# Minibinder replacements against a DUF2726 domain protein from Paenibacillus

The residue that stands out at this site is a tryptophan, the second residue of the target chain. It lies in a loop beside a strand threonine and two phenylalanines, making a greasy, aromatic patch with polar groups around its rim. The target is a DUF2726 domain-containing protein from Paenibacillus, and the sequence shown may be only one domain of it. The binder is a 63-residue minibinder. Everything here, structures and outcomes alike, is computed; nothing has been measured at the bench.

Target sequence: MWTLLSELLNQDDKYNNLIFTTQVYLKNLLNNTAKLNDEELSYVKHNSSVDFVIYYKLNKQPLLVIEVDGFSYHENNVQQSRRDVLKNGILKKYDLPLLRLATTGSNEEEKIKNELDKVLMGG

Starting design: SREEEDLRIRIEYYRRKLENLREMIAEAERNGGKNPFYTYEELQRQYEHAERIYDALLRRAAQ

This is the structural model for those sequences.
């Protein structure tokens, strides 16, 4: 998974203008908070983060958010489910594609490529 | 090498994870431990977990 992103972005010329970073505050992905309800706003203000973001080098426009289940310690299901629902809903409201991966593997590379290609084609 | 690149990315991920958790813990301490999405104890356990992994990655990279 980790080197997969680096190798993937370097192996194909169509990804030349893309980079990724890790552990990005969700609030830094949003241009404004106008679409957020009160609970979502509170969630964003409490420094919630996403695992990876792929974005354009030049303007730093985020293109794809990647969450990898199992990278973070998490506990009991009710609060984690609530946080997952909030994060997913916020990203959807701001038209930020989210790819959730369960583990690393060969299938994960194809999933990432497919999502990137959709985004680069303009949707 | 691929293994060296993998270590570098994992180290950076957990370095930033620990920074983020420190900020959340500091905020929770200022608010008397009230974060509506995480208990203070859960944040501490997440921090300890990430710290163990980070330290192990740094030791491996030093070889």
């Amino acid at each position: 998974m980790w080197t997969l992103l680096s190798e993937l972005l370097n192996q194909d010329d169509k990804y030349n203008n893309l980079i990724f970073t890790t552990q990005v505050y969700l609030k830094n992905l949003l241009n404004n908070t106008a679409k957020l309800n009160d609970e979502e706003l509170s969630y964003v203000k409490h420094n919630s983060s996403v695992d990876f973001v792929i974005y354009y080098k030049l303007n730093k426009q985020p293109l794809l958010v990647i969450e990898v289940d199992g990278f973070s310690y998490h506990e009991n299901n009710v609060q984690q489910s609530r946080r997952d629902v909030l994060k997913n809903g916020i990203l959807k409201k701001y038209d930020l594609p989210l790819l959730r991966l369960a583990t690393t593997g060969s299938n994960e590379e194809e999933k990432i490529k497919n999502e990137l290609d959709k985004v680069l084609m303009g949707g | 090498s691929r293994e060296e690149e993998d270590l570098r990315i994992r180290i950076e991920y957990y370095r930033r994870k620990l920074e983020n958790l420190r900020e959340m813990i500091a905020e929770a301490e200022r608010n008397g431990g009230k974060n509506p999405f995480y208990t203070y104890e859960e944040l501490q356990r997440q921090y300890e977990h990430a710290e163990r992994i980070y330290d192990a990655l740094l030791r491996r990279a030093a070889q």

In the starting model, the binder's first helix covers the target's Trp2 patch. Binder Ile9, Arg10, Tyr13 and Tyr14 all touch Trp2, while binder Arg16, Lys17 and Asn20 reach the polar rim around the target's Gln23 and Tyr25. A binder loop, Asn35 to Tyr38, places Phe37 among the target's Tyr43, Arg82, Arg83 and Leu86. The binder's second helix meets the target's Tyr73 and Glu75. Each variant below changes the current lead, the best design up to that point.

## Arg16 to Val

With this replacement in the first helix, the modelled interface deteriorates. In the starting design, Arg16's side chain hydrogen-bonds to the backbone of the target's Thr22 and lies along Gln23. Val16 still touches Gln23 but has no polar group to offer Thr22. That lost hydrogen bond is the likeliest reason for the drop. The starting design remains the current lead.

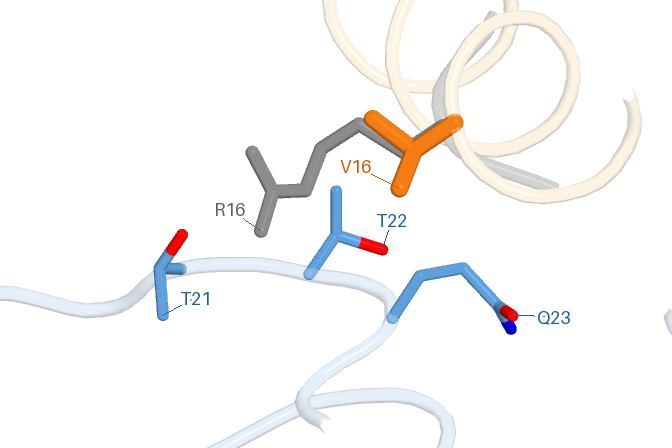
Arg16 to Val beside the target's Thr21, Thr22 and Gln23, with the old side chain in gray, the new one in orange and the target's residues in blue. The close-ups each come from a single predicted structure, whose polar contacts are dashed; some don't hold up in repeat predictions, and the text doesn't count them.

## Ile9 to Pro with Tyr13 to Gln

This pair, in the middle of the first helix, is predicted to be strongly deleterious. Before the change, Ile9 rests on the target's Trp2 and Phe20, and Tyr13 sits at the heart of the patch, touching Trp2, Thr22, Gln23, Asp51, Phe52 and Phe71. Afterwards the model no longer places the binder reliably. Proline tends to break helices and glutamine has no aromatic ring, so either change could plausibly do harm, and the pair cannot say which matters more. Neither is kept.

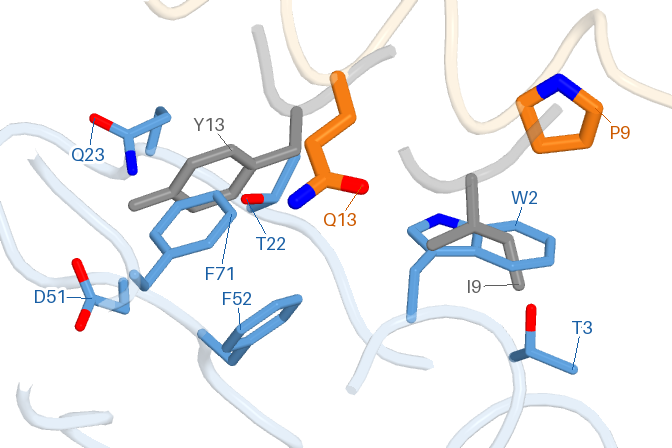
Ile9 to Pro and Tyr13 to Gln near the target's Trp2, Thr3, Thr22, Gln23, Asp51, Phe52 and Phe71.

## Tyr38 to Trp

In the binder's loop, this replacement is computed to be favorable. Tyr38 touches only the target's Arg83. Trp38 keeps that contact and adds Tyr43 and Ser48, although two contacts elsewhere, Asp6 with Thr3 and Asn20 with Gln23, disappear. A larger aromatic surface lying against a tyrosine and an arginine probably accounts for the gain. Trp38 is carried forward into the new current lead.

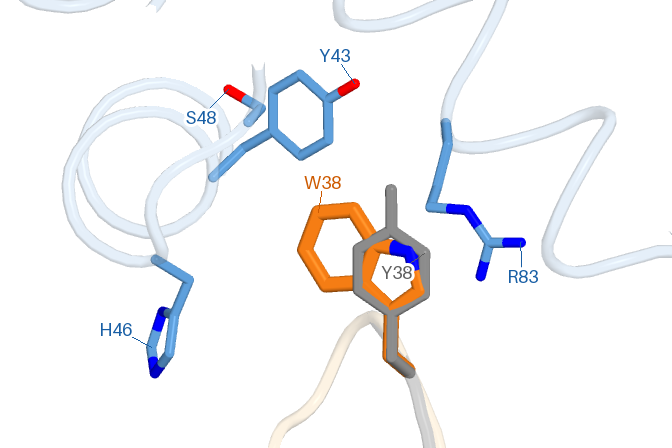
Tyr38 to Trp beside the target's Tyr43, His46, Ser48 and Arg83.

## Asn20 to Val

Near the end of the first helix, this variant makes the modelled interface deteriorate sharply. In the current lead, Asn20 both touches the target's Tyr25 and hydrogen-bonds to it. With Val20, the prediction offers no dependable placement of the binder, so there are no new contacts to compare. Valine cannot form a side-chain hydrogen bond, which probably counts against it at this polar rim. Asn20 stays.

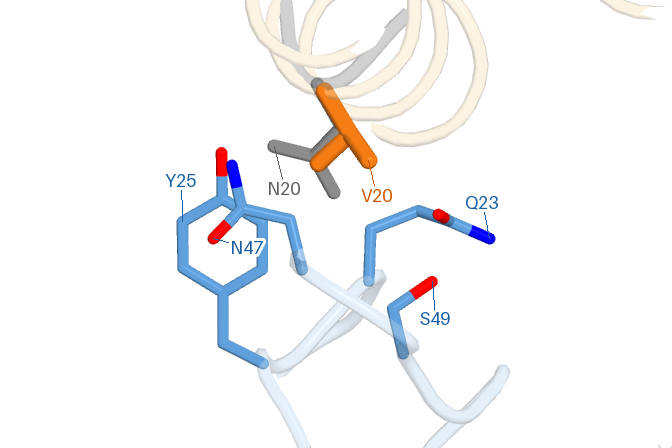
Asn20 to Val, laid onto the earlier design's pose, near the target's Gln23, Tyr25, Asn47 and Ser49.

## Asp6 to Ala with Gln46 to Met

Together, these replacements are predicted to be beneficial. Asp6, in the first helix, lies against the target's Trp2; Ala6 makes only light contact with Trp2 and Thr3. Gln46, in the second helix, touches the target's Tyr73, and Met46 does the same with a greasier side chain. Elsewhere, the backbone of Pro36 gains a hydrogen bond to Gln79, and Glu42 comes up against Glu75. Both changes swap a polar side chain for a nonpolar one beside an aromatic residue, which may be why the pair helps, but their shares cannot be separated. Ala6 and Met46 both join the current lead.

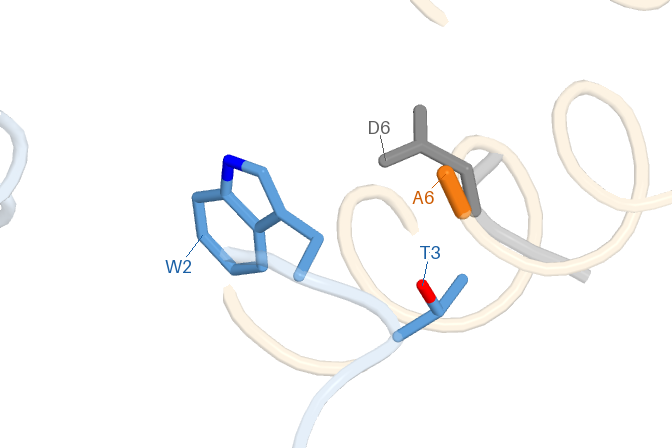
Asp6 to Ala beside the target's Trp2 and Thr3.

## Arg16 to Leu with Phe37 to Asp

This double variant is computed to be highly unfavorable. Phe37, in the loop, is the current lead's most connected residue in this region: its ring meets the target's Glu39, Ser42, Tyr43, His46, Arg82, Arg83 and Leu86, while its backbone hydrogen-bonds to Arg83. Arg16 holds the backbone of Thr22. With Leu16 and Asp37, the binder is no longer confidently placed. A small, charged aspartate cannot replace the broad contact of a phenylalanine ring, a plausible major cause, though Leu16 may contribute. Both original residues remain.

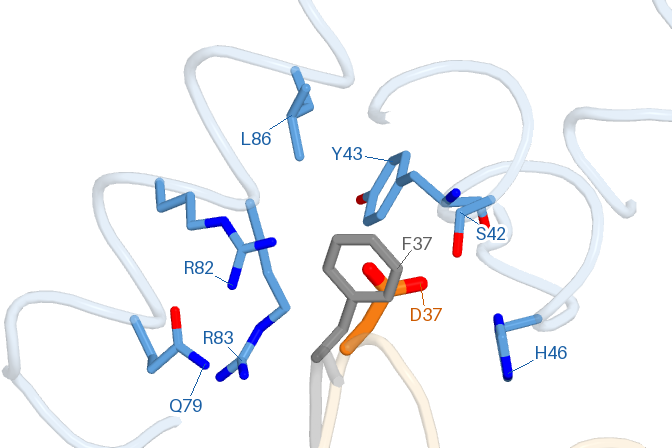
Phe37 to Asp, laid onto the earlier design's pose, near the target's Ser42, Tyr43, His46, Gln79, Arg82, Arg83 and Leu86.

## Glu12 to Asp

Shortening this first-helix acid is predicted to be neutral. Glu12 has only a glancing contact with the target's Thr22, whereas Asp12 hydrogen-bonds to it. At the same time, binder Arg16 trades its hydrogen bond to the backbone of Thr22 for one to the threonine's side chain. One polar contact is gained and another merely shifts, so the interface may come out roughly even. The replacement is not carried forward.

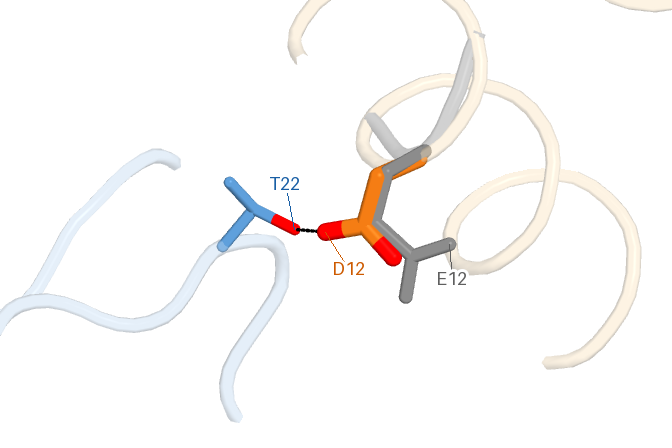
Glu12 to Asp beside the target's Thr22.

## Asn20 to Ser

A second variant at Asn20 is also computed to be about neutral, in contrast to the valine. Ser20 still touches the target's Tyr25 and swaps the hydrogen bond there for one to the backbone of Asn47. Nearby, Glu23 gains a hydrogen bond to Asn47, while Tyr13 and Lys17 each lose one to Ser72. Serine is small but polar, which may be enough to satisfy this rim. Asn20 is retained.

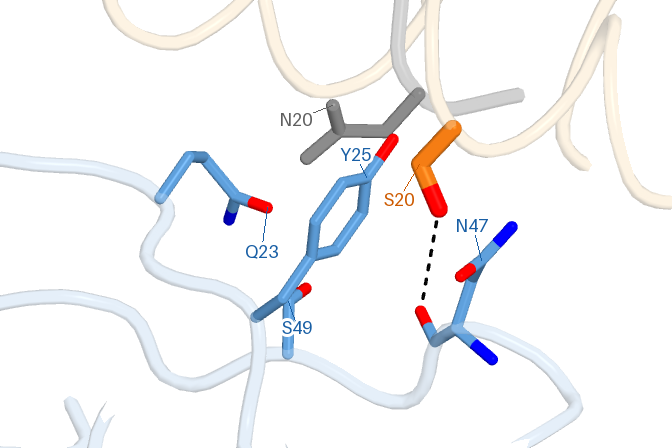
Asn20 to Ser near the target's Gln23, Tyr25, Asn47 and Ser49.

## Arg10 to Phe

On the first helix, over the aromatic patch, this replacement makes the modelled interface deteriorate. That may seem surprising, because Phe10 keeps Arg10's contact with the target's Trp2 and adds Phe71. The losses lie around it: Tyr14 no longer touches Trp2, Ile9 leaves Thr3, and the backbone of Pro36 gives up its hydrogen bond to Arg82. One reading is that the new ring gains its place at its neighbors' expense. Arg10 stays in the current lead.

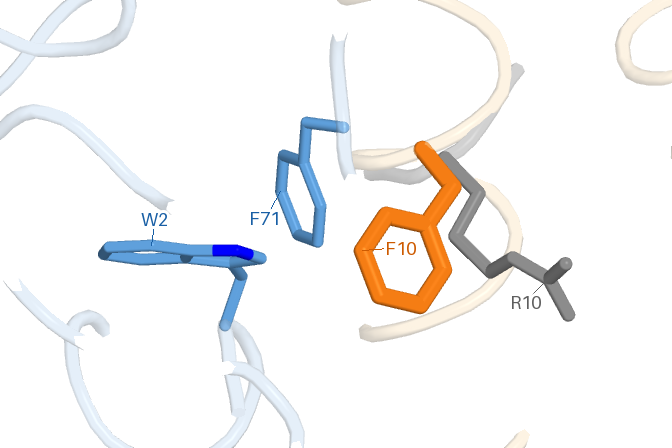
Arg10 to Phe beside the target's Trp2 and Phe71.

## Ala6 to Leu with Met24 to Ile

This pair in the first helix is predicted to be deleterious. Leu6 makes fuller contact with the target's Trp2 than Ala6 does, and Ile24 rests on Asn47, where Met24 makes only slight contact with His46 and Asn47. Yet Glu5 and Ile9 both lose Thr3, and Asn35 loses His46. The local gains do not explain the result; the scattered losses might, and the two changes cannot be told apart. Ala6 and Met24 are kept.

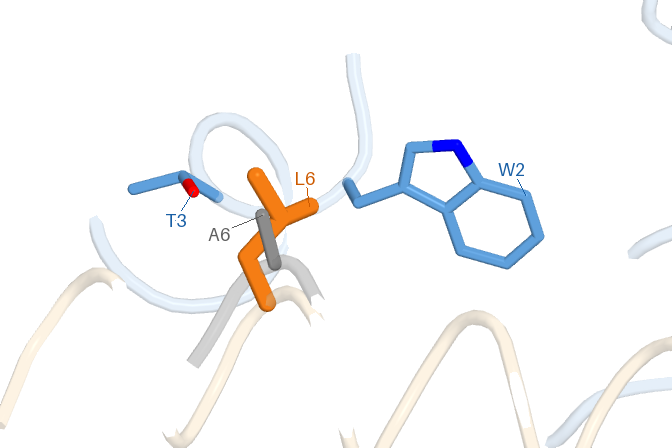
Ala6 to Leu beside the target's Trp2 and Thr3.

## Tyr13 to Phe

Removing one hydroxyl from the center of the first helix is computed to be favorable. Tyr13 hydrogen-bonds to the target's Gln23, Asp51 and Ser72, and Phe13 gives up all three. What it keeps is every one of the ring's contacts: Trp2, Thr22, Gln23, Asp51, Phe52 and Phe71. The likely inference is that in this greasy pocket the ring matters more than the hydroxyl, whose burial can carry a cost. Phe13 enters the current lead.

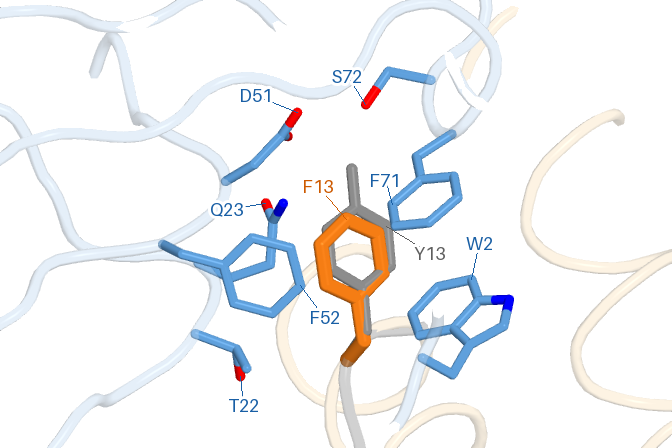
Tyr13 to Phe among the target's Trp2, Thr22, Gln23, Asp51, Phe52, Phe71 and Ser72.

## Arg16 to Lys with Asn35 to Asp

With these two replacements, one in the first helix and one in the loop, the modelled interface deteriorates. Lys16 looks like a good substitute: it keeps the hydrogen bond to the backbone of the target's Thr22 and the contact with Gln23, and adds a hydrogen bond to Thr21. Asp35 touches His46 just as Asn35 does. Asn20, however, loses its hydrogen bond to the backbone of Gln23. The direct contacts do not account for the drop, and this pair alone cannot assign it. Neither change is carried forward.

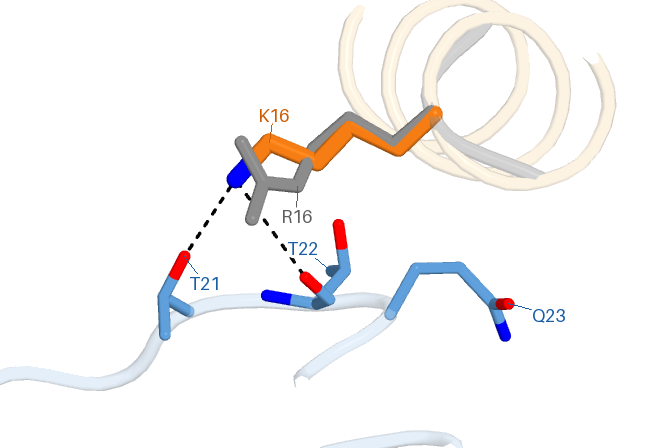
Arg16 to Lys beside the target's Thr21, Thr22 and Gln23.

## Asn35 to Asp

Taken alone, the loop replacement is still predicted to be deleterious. Asp35 retains the contact with the target's His46, and no other contact is seen to change, so the contacts leave the result unexplained. The comparison is useful all the same: Asp35 by itself is enough to bring a loss, so the lysine in the previous variant need not be at fault. Asn35 stays.

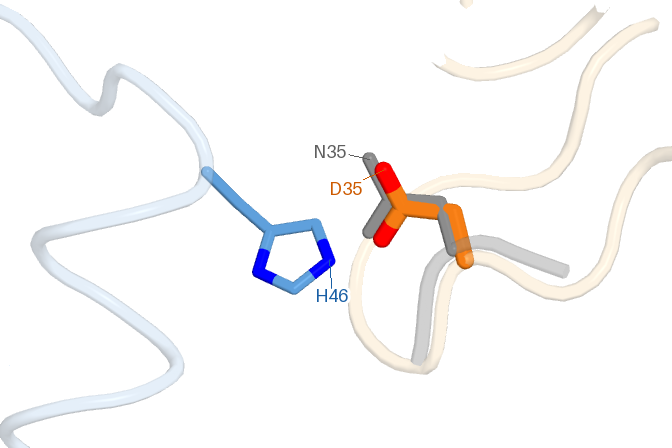
Asn35 to Asp beside the target's His46.

## Glu5 to Leu

Near the start of the first helix, this replacement is computed to be neutral. Glu5 touches the target's Thr3 and hydrogen-bonds to Ser6. Leu5 keeps Thr3 but loses Ser6, and Ile9 loses its own contact with Thr3. Added nonpolar surface may offset the missing hydrogen bond. The current lead keeps Glu5.

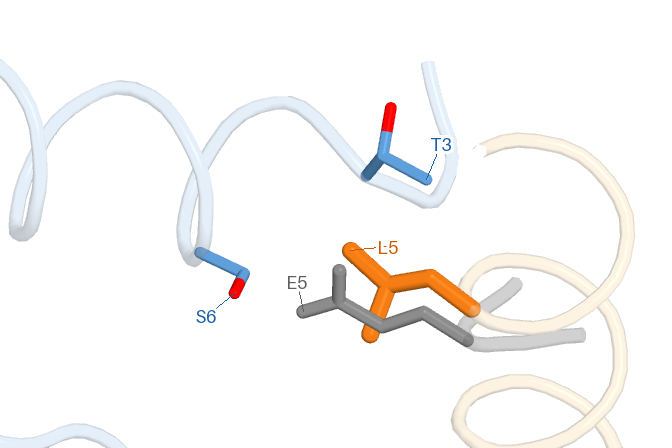
Glu5 to Leu beside the target's Thr3 and Ser6.

## Glu5 to Leu with Arg16 to Lys

Adding the lysine to the previous change leaves the prediction neutral once more. Leu5 behaves as it does alone, touching Thr3 without the bond to Ser6. Lys16 again hydrogen-bonds to Thr21 and to the backbone of Thr22, and stays against Gln23. Both arginine and lysine are long and basic, which probably explains why the exchange costs little here. Neither replacement is adopted.

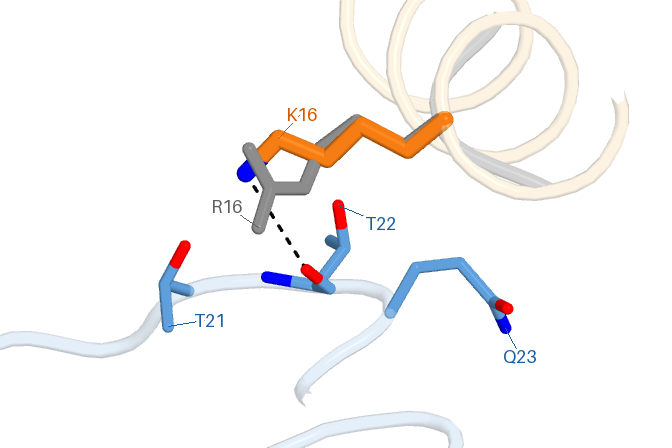
Arg16 to Lys near the target's Thr21, Thr22 and Gln23.

## Phe13 to Val with Met24 to Leu

This first-helix pair makes the modelled interface deteriorate sharply. Val13 still reaches the target's Trp2, Thr22, Gln23 and Phe52, but loses Asp51 and Phe71, and neighboring Tyr14 loses Trp2. Leu24 makes the same faint contact with His46 and Asn47 as Met24. The lost aromatic ring is the more likely cause, although the pair does not prove it. Phe13 and Met24 remain.

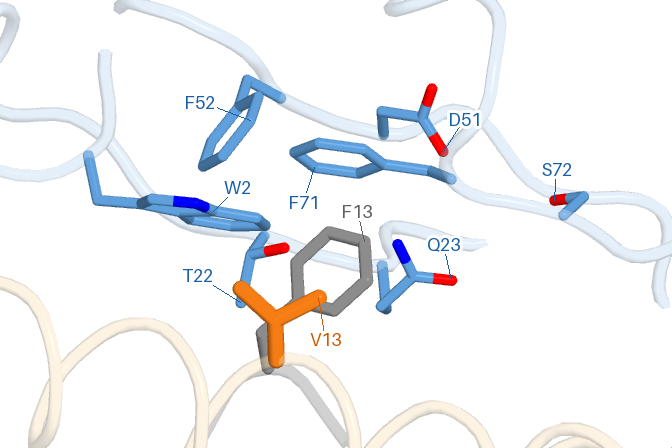
Phe13 to Val among the target's Trp2, Thr22, Gln23, Asp51, Phe52, Phe71 and Ser72.

## The best design overall

The best design carries four replacements: Asp6 to Ala, Tyr13 to Phe, Tyr38 to Trp and Gln46 to Met. Its predicted improvement over the starting design is large, and its interface is modelled with confidence.

Final design: SREEEALRIRIEFYRRKLENLREMIAEAERNGGKNPFWTYEELQRMYEHAERIYDALLRRAAQ

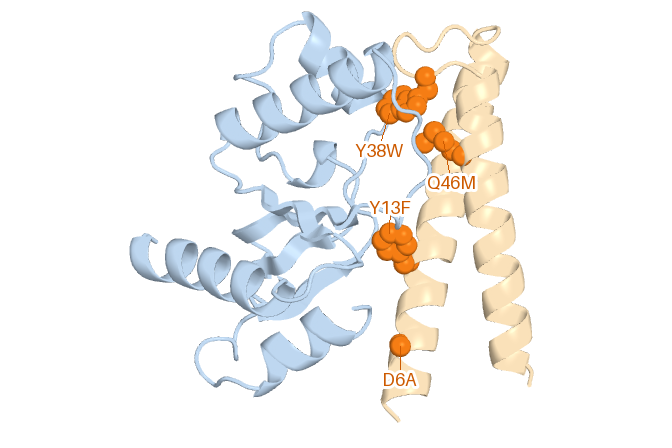
The whole final complex, with the target in pale blue, the binder in pale orange and the side chains that differ from the start as orange spheres.

## What this target wants from a binder

The predictions favor an aromatic, hydroxyl-free side chain at binder position 13, set among the target's Trp2, Phe52 and Phe71. Phenylalanine beats tyrosine there, while glutamine and valine appear only in pairs that fare very badly. Around that center, more grease is not automatically better: phenylalanine at position 10 is unfavorable despite its extra contact, and leucine at position 6 belongs to a losing pair. Alanine at position 6 comes from a winning pair, so its own value is unproven.

Along the rim, position 16 favors a long, basic side chain that can reach the backbone of the target's Thr22. Arginine is the safe choice, lysine looks tolerable, and valine is worse. Position 20 wants a polar group: asparagine and serine come out about equal, while valine is strongly unfavorable. Positions 5 and 12 are more forgiving of the changes seen here.

In the loop, tryptophan at position 38 is favored against the target's Tyr43 and Arg83. Phenylalanine at position 37 has the broadest contacts there, and its replacement by aspartate, though tested only alongside another change, argues for leaving it alone. Aspartate at position 35 is best avoided, even if the contacts do not say why. On the second helix, methionine at position 46 suits the target's Tyr73 but shares its credit with alanine 6. Nearby, binder Arg45 and Glu42 form salt bridges with the target's Glu75 and Arg83, though Glu42 also sits close to the like-charged Glu75, a spot to watch in any further design.